How can a small protein cover a patch of oily side chains and still satisfy the polar backbone that runs through it? That is the problem posed by this site on an OmpR/PhoB-type domain-containing protein from Actinomycetes, where a hydrophobic strand lies among helices, loops and scattered arginines. The binder is a 74-residue minibinder built from strands. Every structure here, and every verdict on binding, is computed rather than measured.

Target sequence: MSGSARPDELPAPSVVLCISDTPEERSRLAALFDGAGVLVMAADATGARAFLDHLRDTTPVDEDPPREVVRVGALRLDPHHHEATWHHRQLRLTPHELKVLCCLAAQPGRLRTYRQLHDHAWDQAYFTGPAAVQSVIKRLRAKLRQWDLPLRIDTARGLGFRLTRGNDLHLVPAR

Starting binder: PATVTVPVTVAGVPITLDLPEPEPDGDPSYFSFTILIPDGDNDVRADLGVNLFRDEDGKVVVLTDAEVRVYRRR

The two are predicted to dock like this:
Amino acid sequence: MSGSARPDELPAPSVVLCISDTPEERSRLAALFDGAGVLVMAADATGARAFLDHLRDTTPVDEDPPREVVRVGALRLDPHHHEATWHHRQLRLTPHELKVLCCLAAQPGRLRTYRQLHDHAWDQAYFTGPAAVQSVIKRLRAKLRQWDLPLRIDTARGLGFRLTRGNDLHLVPAR
Amino acid sequence: PATVTVPVTVAGVPITLDLPEPEPDGDPSYFSFTILIPDGDNDVRADLGVNLFRDEDGKVVVLTDAEVRVYRRR
Repeated sequence: MSGSARPDELPAPSVVLCISDTPEERSRLAALFDGAGVLVMAADATGARAFLDHLRDTTPVDEDPPREVVRVGALRLDPHHHEATWHHRQLRLTPHELKVLCCLAAQPGRLRTYRQLHDHAWDQAYFTGPAAVQSVIKRLRAKLRQWDLPLRIDTARGLGFRLTRGNDLHLVPAR
Repeated sequence: PATVTVPVTVAGVPITLDLPEPEPDGDPSYFSFTILIPDGDNDVRADLGVNLFRDEDGKVVVLTDAEVRVYRRR
């Protein structure tokens, strides 16, 4: 086993809860598990809550965004090759736009502060205030609208930004 | 140890998340959950993200995002 991620590059722990009073159903539900994180099987919400009362000892984890290929639905971002695609369509992003979008897309919904975005996308520069990040975000928003991607960059006033899938509910039929 | 209570309901099942309060001068905290529950002829998967942070006044703010997917068993 060679070349694995350093501890500070490991993803934040995820908790997967399977809640059912039937062992056969818990097994079937577990098949929807992606294989990352901690799988908890509970007979009811009370058992699940009891486990959740202990989570503060195992999470959260403050981690750097990944430097490898990032995927969100049909969006694919490759910072090493400076490529971005939506399905099969190439998306033109500047280097800073790509890096900021990668940081946001690594964990959709996760708030990334101005400093976190700056440190990721402006490697050797000290943080010089919010303006550079705000300018990149403005251009990314315009491009997401132009390309009609089902993605939005939401502002957390005074703190930073997060990537979300807008207001869509996802109903996914069985495989 | 101080916590923030985040109630969620998935397929009629109420679940309460007791999460550590963010440090007064700390960065936002982020927690990820996937909840799997049967619902009639379907299986429901809810992928939940929870941001906890303090605003300029030091007030704890909860900002959530959820994606719900429904899988048919039959």

At the start, binder strand 3 pairs with the target's backbone at V15, L17 and I19, while strands 4 and 5 reach target L111 and R162. Each design is made from, and compared with, the best so far, called the incumbent.

Is binding to the target preserved, improved or reduced following I15V/Y30D?

Prediction: Greatly reduced. In the incumbent, binder I15 on strand 2 rests against target I19, and Y30 on strand 3 lies over target G109 and R110 while hydrogen bonding to the backbone of P108. The variant has no reliable modelled placement. Aspartate lacks tyrosine's reach and broad surface, a plausible cost, but the shorter valine may also contribute.

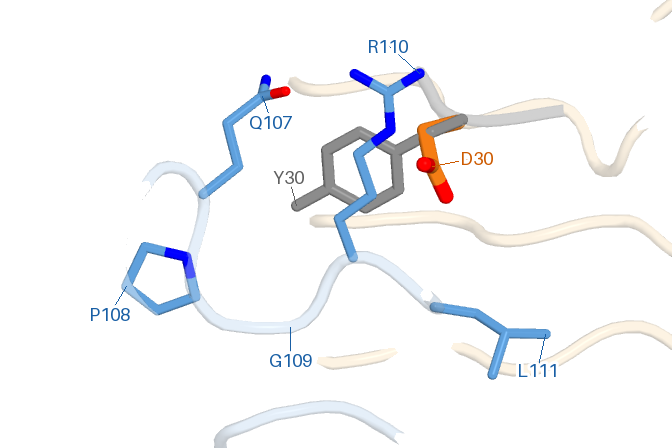
Y30D is overlaid on the incumbent's pose near target P108, G109 and R110, with the old side chain gray, the new one orange and target residues blue. In every panel, a dashed line is a polar contact in that particular model; only those that persist from model to model count as bonds in the text.

How does S32R/T34V affect this binder compared with the incumbent?

Prediction: It probably outperforms the incumbent, and both substitutions are carried forward. On strand 3, S32 only grazes the target, whereas R32 lies against target P11, P13 and V61 and pairs its backbone with S14 and V15. Binder V34 keeps threonine's backbone bonds and its contact with target V16, adding target P13 and F33. Trading a hydroxyl for a methyl should suit that oily patch, though neither substitution is tested alone.

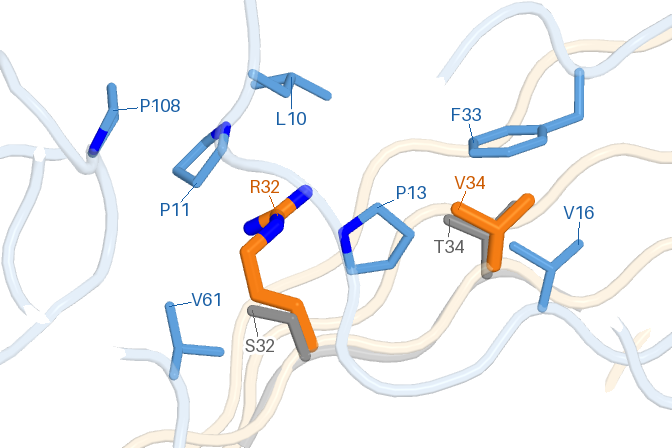
S32R and T34V are shown with target P11, P13, V16, F33 and V61.

Is binding lower or higher after P14W/V34M/R45W?

Prediction: Much lower. Before the change, binder P14 on strand 2 skims target A45, V34 sits against the oily patch, and binder R45 on strand 4 hydrogen bonds to the backbone of target L32. No convincing complex emerges afterward. The bulkier replacements may crowd the interface, but their effects cannot be separated.

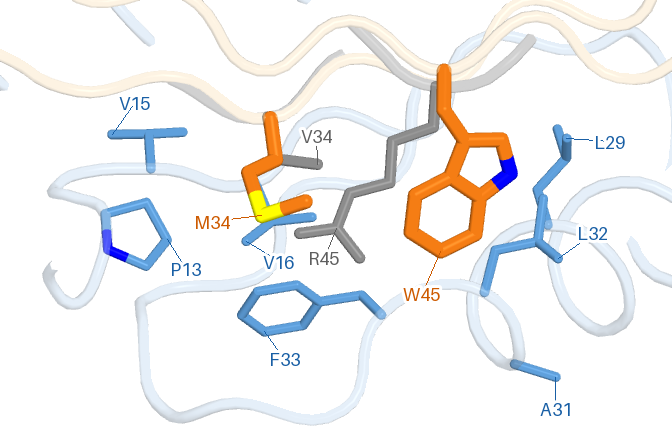
V34M and R45W are overlaid on the incumbent's pose beside target V16, L32 and F33.

Does P20A/A66Y preserve, improve or reduce binding?

Prediction: It reduces binding sharply. Binder P20 on strand 2 touches target R56, and A66 on strand 5 lies just within reach of target H170. The variant cannot be placed with confidence. Losing proline's rigidity could be responsible, as could fitting a large ring where a methyl sits.

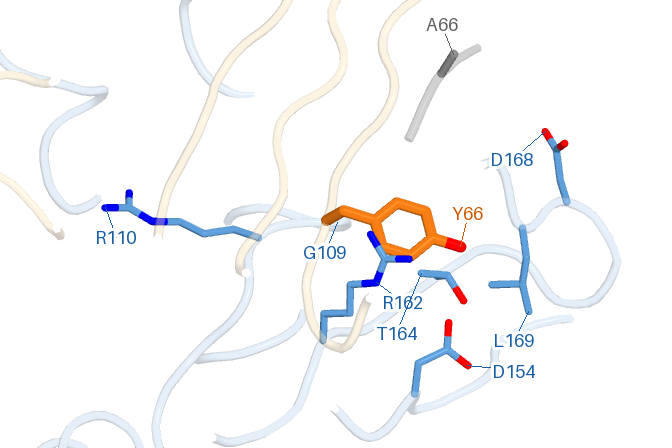
A66Y is overlaid on the incumbent's pose near target R110, R162 and L169.

How does the binder fare against the incumbent with I37Y?

Prediction: It probably does better, and becomes the incumbent. On strand 3, I37 presses against target I19, yet the tyrosine only brushes target I19 and L29, so local contacts do not explain the gain. The binder shifts, however: its I15 leaves target I19 for R49 and L52, and its L17 also meets L52, while its T16 and D18 lose R49. The benefit may come from this reseating of strand 2.

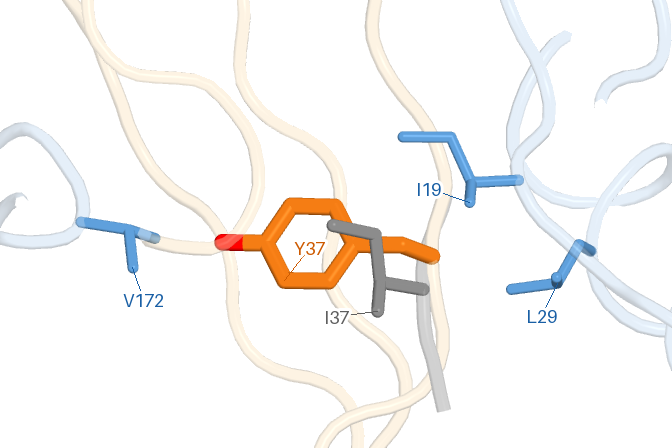
I37Y is shown with target I19, L29 and V172.

Is binding lower or higher after F31R/V34T/D65N?

Prediction: Far lower. Binder F31 on strand 3 covers target T58, T59 and P60, and D65 on strand 5 forms a salt bridge with target R162. The variant, which has no dependable pose, replaces that ring with a charge, neutralizes the aspartate and returns a hydroxyl to the oily patch. The starting binder docks with T34, so that reversion alone seems an unlikely explanation.

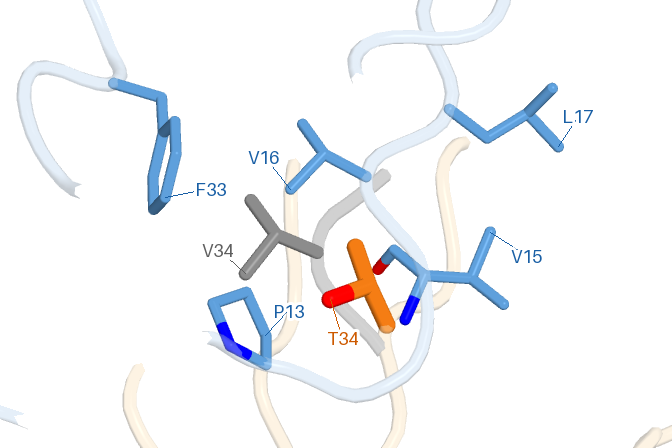
V34T is overlaid on the incumbent's pose beside target P13, V16 and F33.

Is binding preserved, improved or reduced following Y71T?

Prediction: Roughly preserved, and the incumbent stays. Binder Y71 on strand 5 leans on target L32, while threonine makes no lasting contact. Among other adjustments, binder D43 picks up L32 and binder R73 forms a salt bridge with target E25. The ring appears dispensable, perhaps because its neighbours compensate.

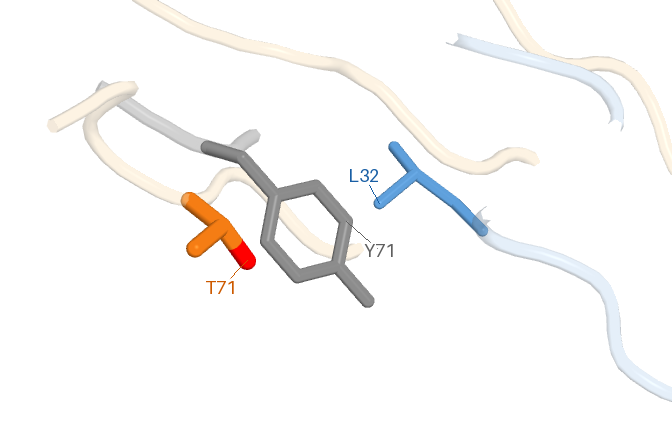
Y71T is shown beside target L32.

How does P28I/R45K/A66D compare with the incumbent?

Prediction: It probably underperforms by a wide margin. At binder loop position 28, isoleucine touches target L111 and T113 just as proline does, and position 66 remains without stable contact. Binder K45 loses arginine's hydrogen bond to the backbone of target L32, and V34 parts from target F33. Lysine's shorter reach may matter, but it cannot be singled out.

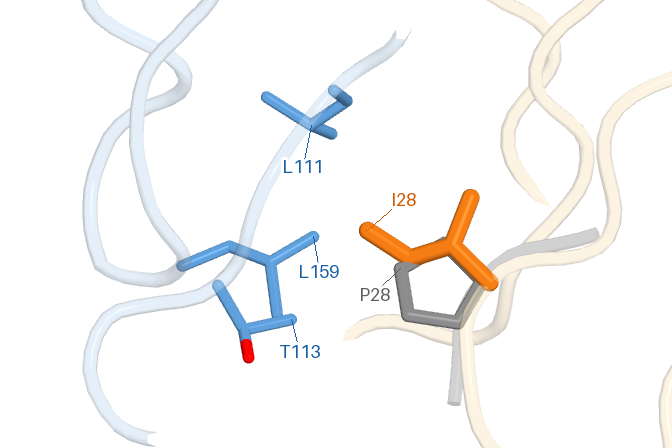
P28I is shown with target L111, T113 and L159.

Does T9I/D27A/V34A leave binding lower or higher?

Prediction: Much lower. Binder T9 on strand 1 and D27 in a loop hardly meet the target, whereas V34 nestles against target P13, V16 and F33. No trustworthy bound arrangement is found for the variant. Alanine may be too small to cover that patch, although the other substitutions could disturb the binder's own fold.

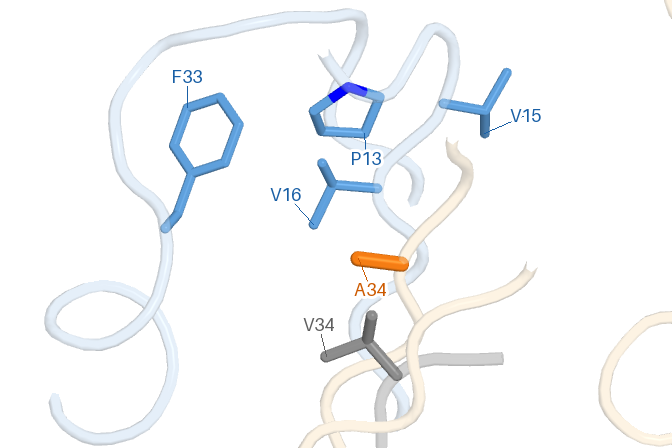
V34A is shown with target P13, V15, V16 and F33.

Is binding preserved, improved or reduced following I35L/V61I/A66G?

Prediction: Reduced. Binder I35 on strand 3 lightly touches target L17 and I19, and leucine gives up even that. Binder positions 61 and 66 on strand 5 make little or no contact before or after. The binder nevertheless moves, losing contact with target A45, R49 and T58. This suggests an indirect effect, through internal packing or glycine's flexibility.

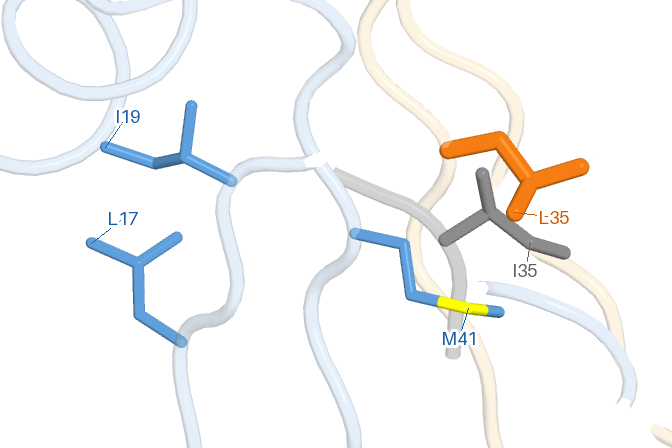
I35L is shown with target L17, I19 and M41.

How does R32T/P38E/R73E affect the binder relative to the incumbent?

Prediction: It probably falls far short. Binder R32 hydrogen bonds to the backbone of target P11, a reach threonine is unlikely to match. Binder P38 on strand 3 touches target E25, so glutamate there could be repelled. R73E, in a loop, might relieve repulsion from target R28, but the combination yields no credible pose in which to check this.

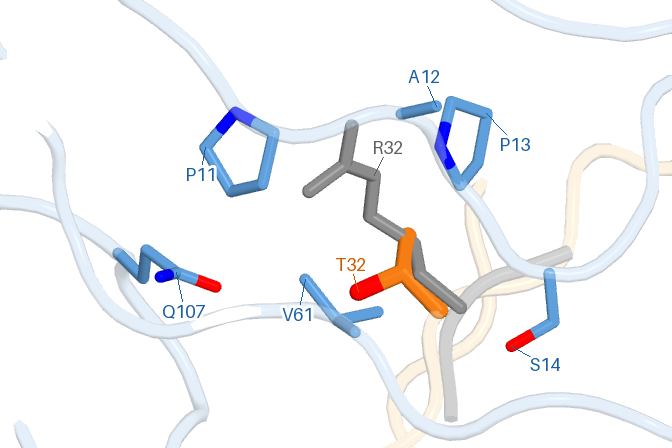
R32T is overlaid on the incumbent's pose near target P11, P13 and S14.

Is binding lower or higher after A11G/R32E?

Prediction: Far lower. Binder A11 sits in a loop, in faint contact with target I19 and A45, and the variant's placement is uncertain. Glutamate at 32 cannot donate arginine's hydrogen bond to the backbone of target P11, which offers one explanation. A loop loosened by glycine offers another.

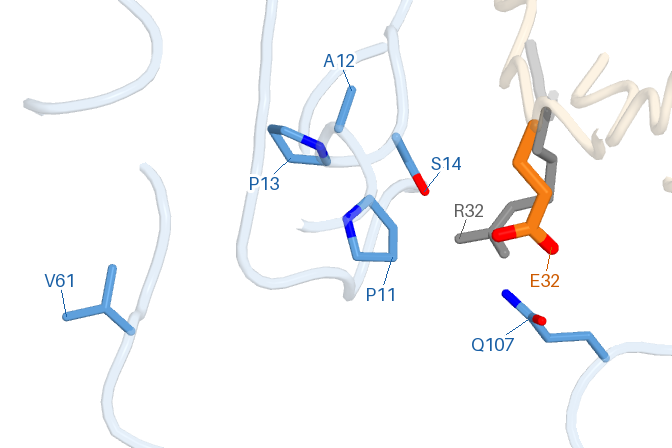
R32E is shown with target P11, P13, S14 and V61.

Does D65Q preserve, improve or reduce binding?

Prediction: It roughly preserves binding, and the incumbent keeps D65. The aspartate touches target G109 and forms a salt bridge with target R162. Glutamine retains both partners, hydrogen bonding to R162 and to the backbone of G109. Neutral hydrogen bonds can apparently stand in for the charge pair.

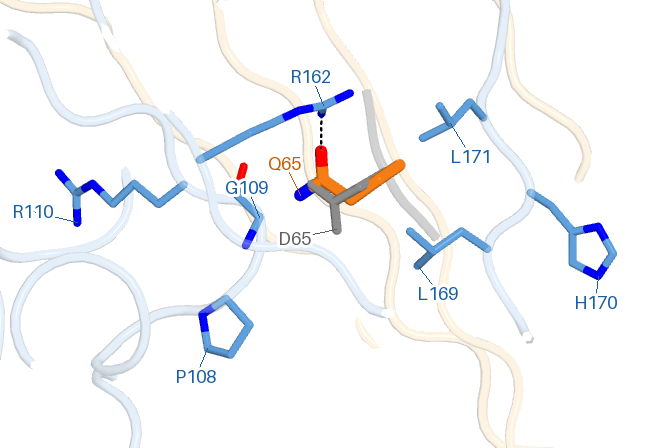
D65Q is shown with target G109, R110 and R162.

How does L36I compare with the incumbent?

Prediction: It probably underperforms. Both residues pair binder strand 3 with the backbone of target L17 and I19. Leucine contacts target C18 and L29, while isoleucine keeps L29 but exchanges C18 for V16 and L32. Despite some new contacts elsewhere, binder R32 loses a hydrogen bond to target S14 and V34 loses target F33. Branching nearer the backbone may seat the strand less well, even at equal size.

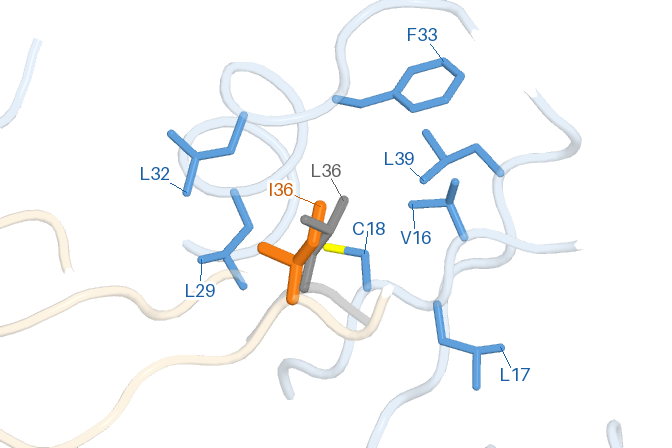
L36I is shown with target V16, C18, L29 and L32.

Is binding lower or higher after G12H/Y37M/A66Q?

Prediction: Much lower. Binder M37 brushes target I19 and L29 as tyrosine does, and neither H12, in a loop, nor Q66 holds a contact. The binder shifts, pulling its V13 off target A45 and its I15 off target R49 and L52. The seating of strand 2 may again matter, though which substitution moves it is unresolved.

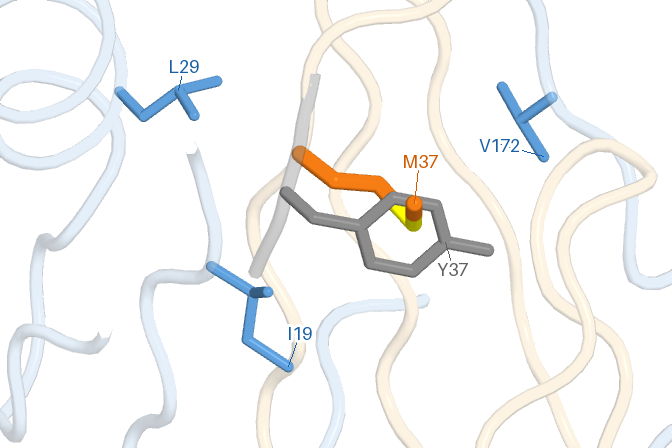
Y37M is shown with target I19, L29 and V172.

Is binding preserved, improved or reduced following S29L/F53A/V68T?

Prediction: Improved, and all three substitutions are kept. On strand 3, binder L29 reaches target P60, where serine has no stable partner. On strand 4, A53 largely gives up phenylalanine's contact with target L111 and L159, and on strand 5, position 68 moves from target L171 to L169. The new nonpolar contact may outweigh the lost ring, but only the combination can be credited.

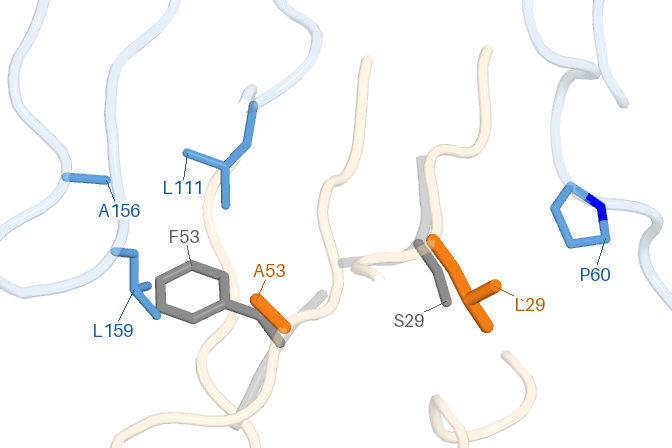
S29L and F53A are shown with target P60, L111 and L159.

This design, carrying S29L/S32R/T34V/I37Y/F53A/V68T, is the best overall. It is predicted to bind far better than the start, with a confidently modelled interface.

Final binder: PATVTVPVTVAGVPITLDLPEPEPDGDPLYFRFVILYPDGDNDVRADLGVNLARDEDGKVVVLTDAETRVYRRR

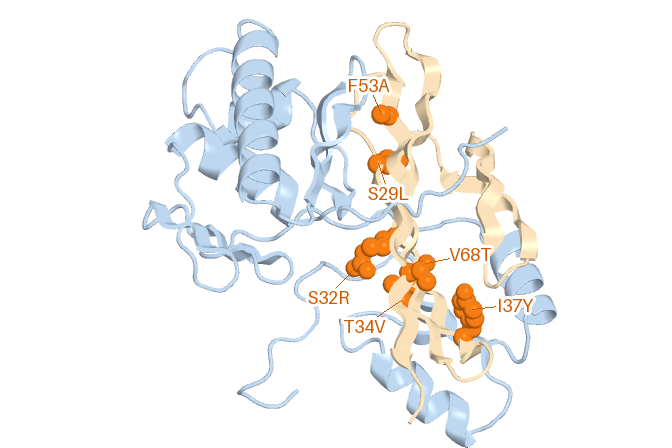
The whole final complex shows the target in pale blue, the binder in pale orange and the side chains that differ from the start as orange spheres.

For this target, the predictions favor a binder whose strand 3 pairs with the target backbone between S14 and I19 and offers closely fitting side chains. That means arginine at 32 to reach the backbone of target P11, valine at 34 against target P13, V16 and F33, and leucine rather than isoleucine at 36. Tyrosine is preferred to isoleucine at 37, possibly because it helps settle strand 2 on target R49 and L52. The best design also covers target T58 to V61 with leucine at 29 and aromatic rings at 30 and 31, and keeps binder R45 bonded to the backbone of target L32.

The predictions allow more freedom on strand 5, where 65 accepts aspartate or glutamine and 71 accepts tyrosine or threonine. They disfavor designs with threonine or glutamate at 32, alanine or methionine at 34, a charge at 30 or 31, or replacements for R45 or A66. Each of those was tested only alongside other substitutions, so they are cautions rather than firm rules.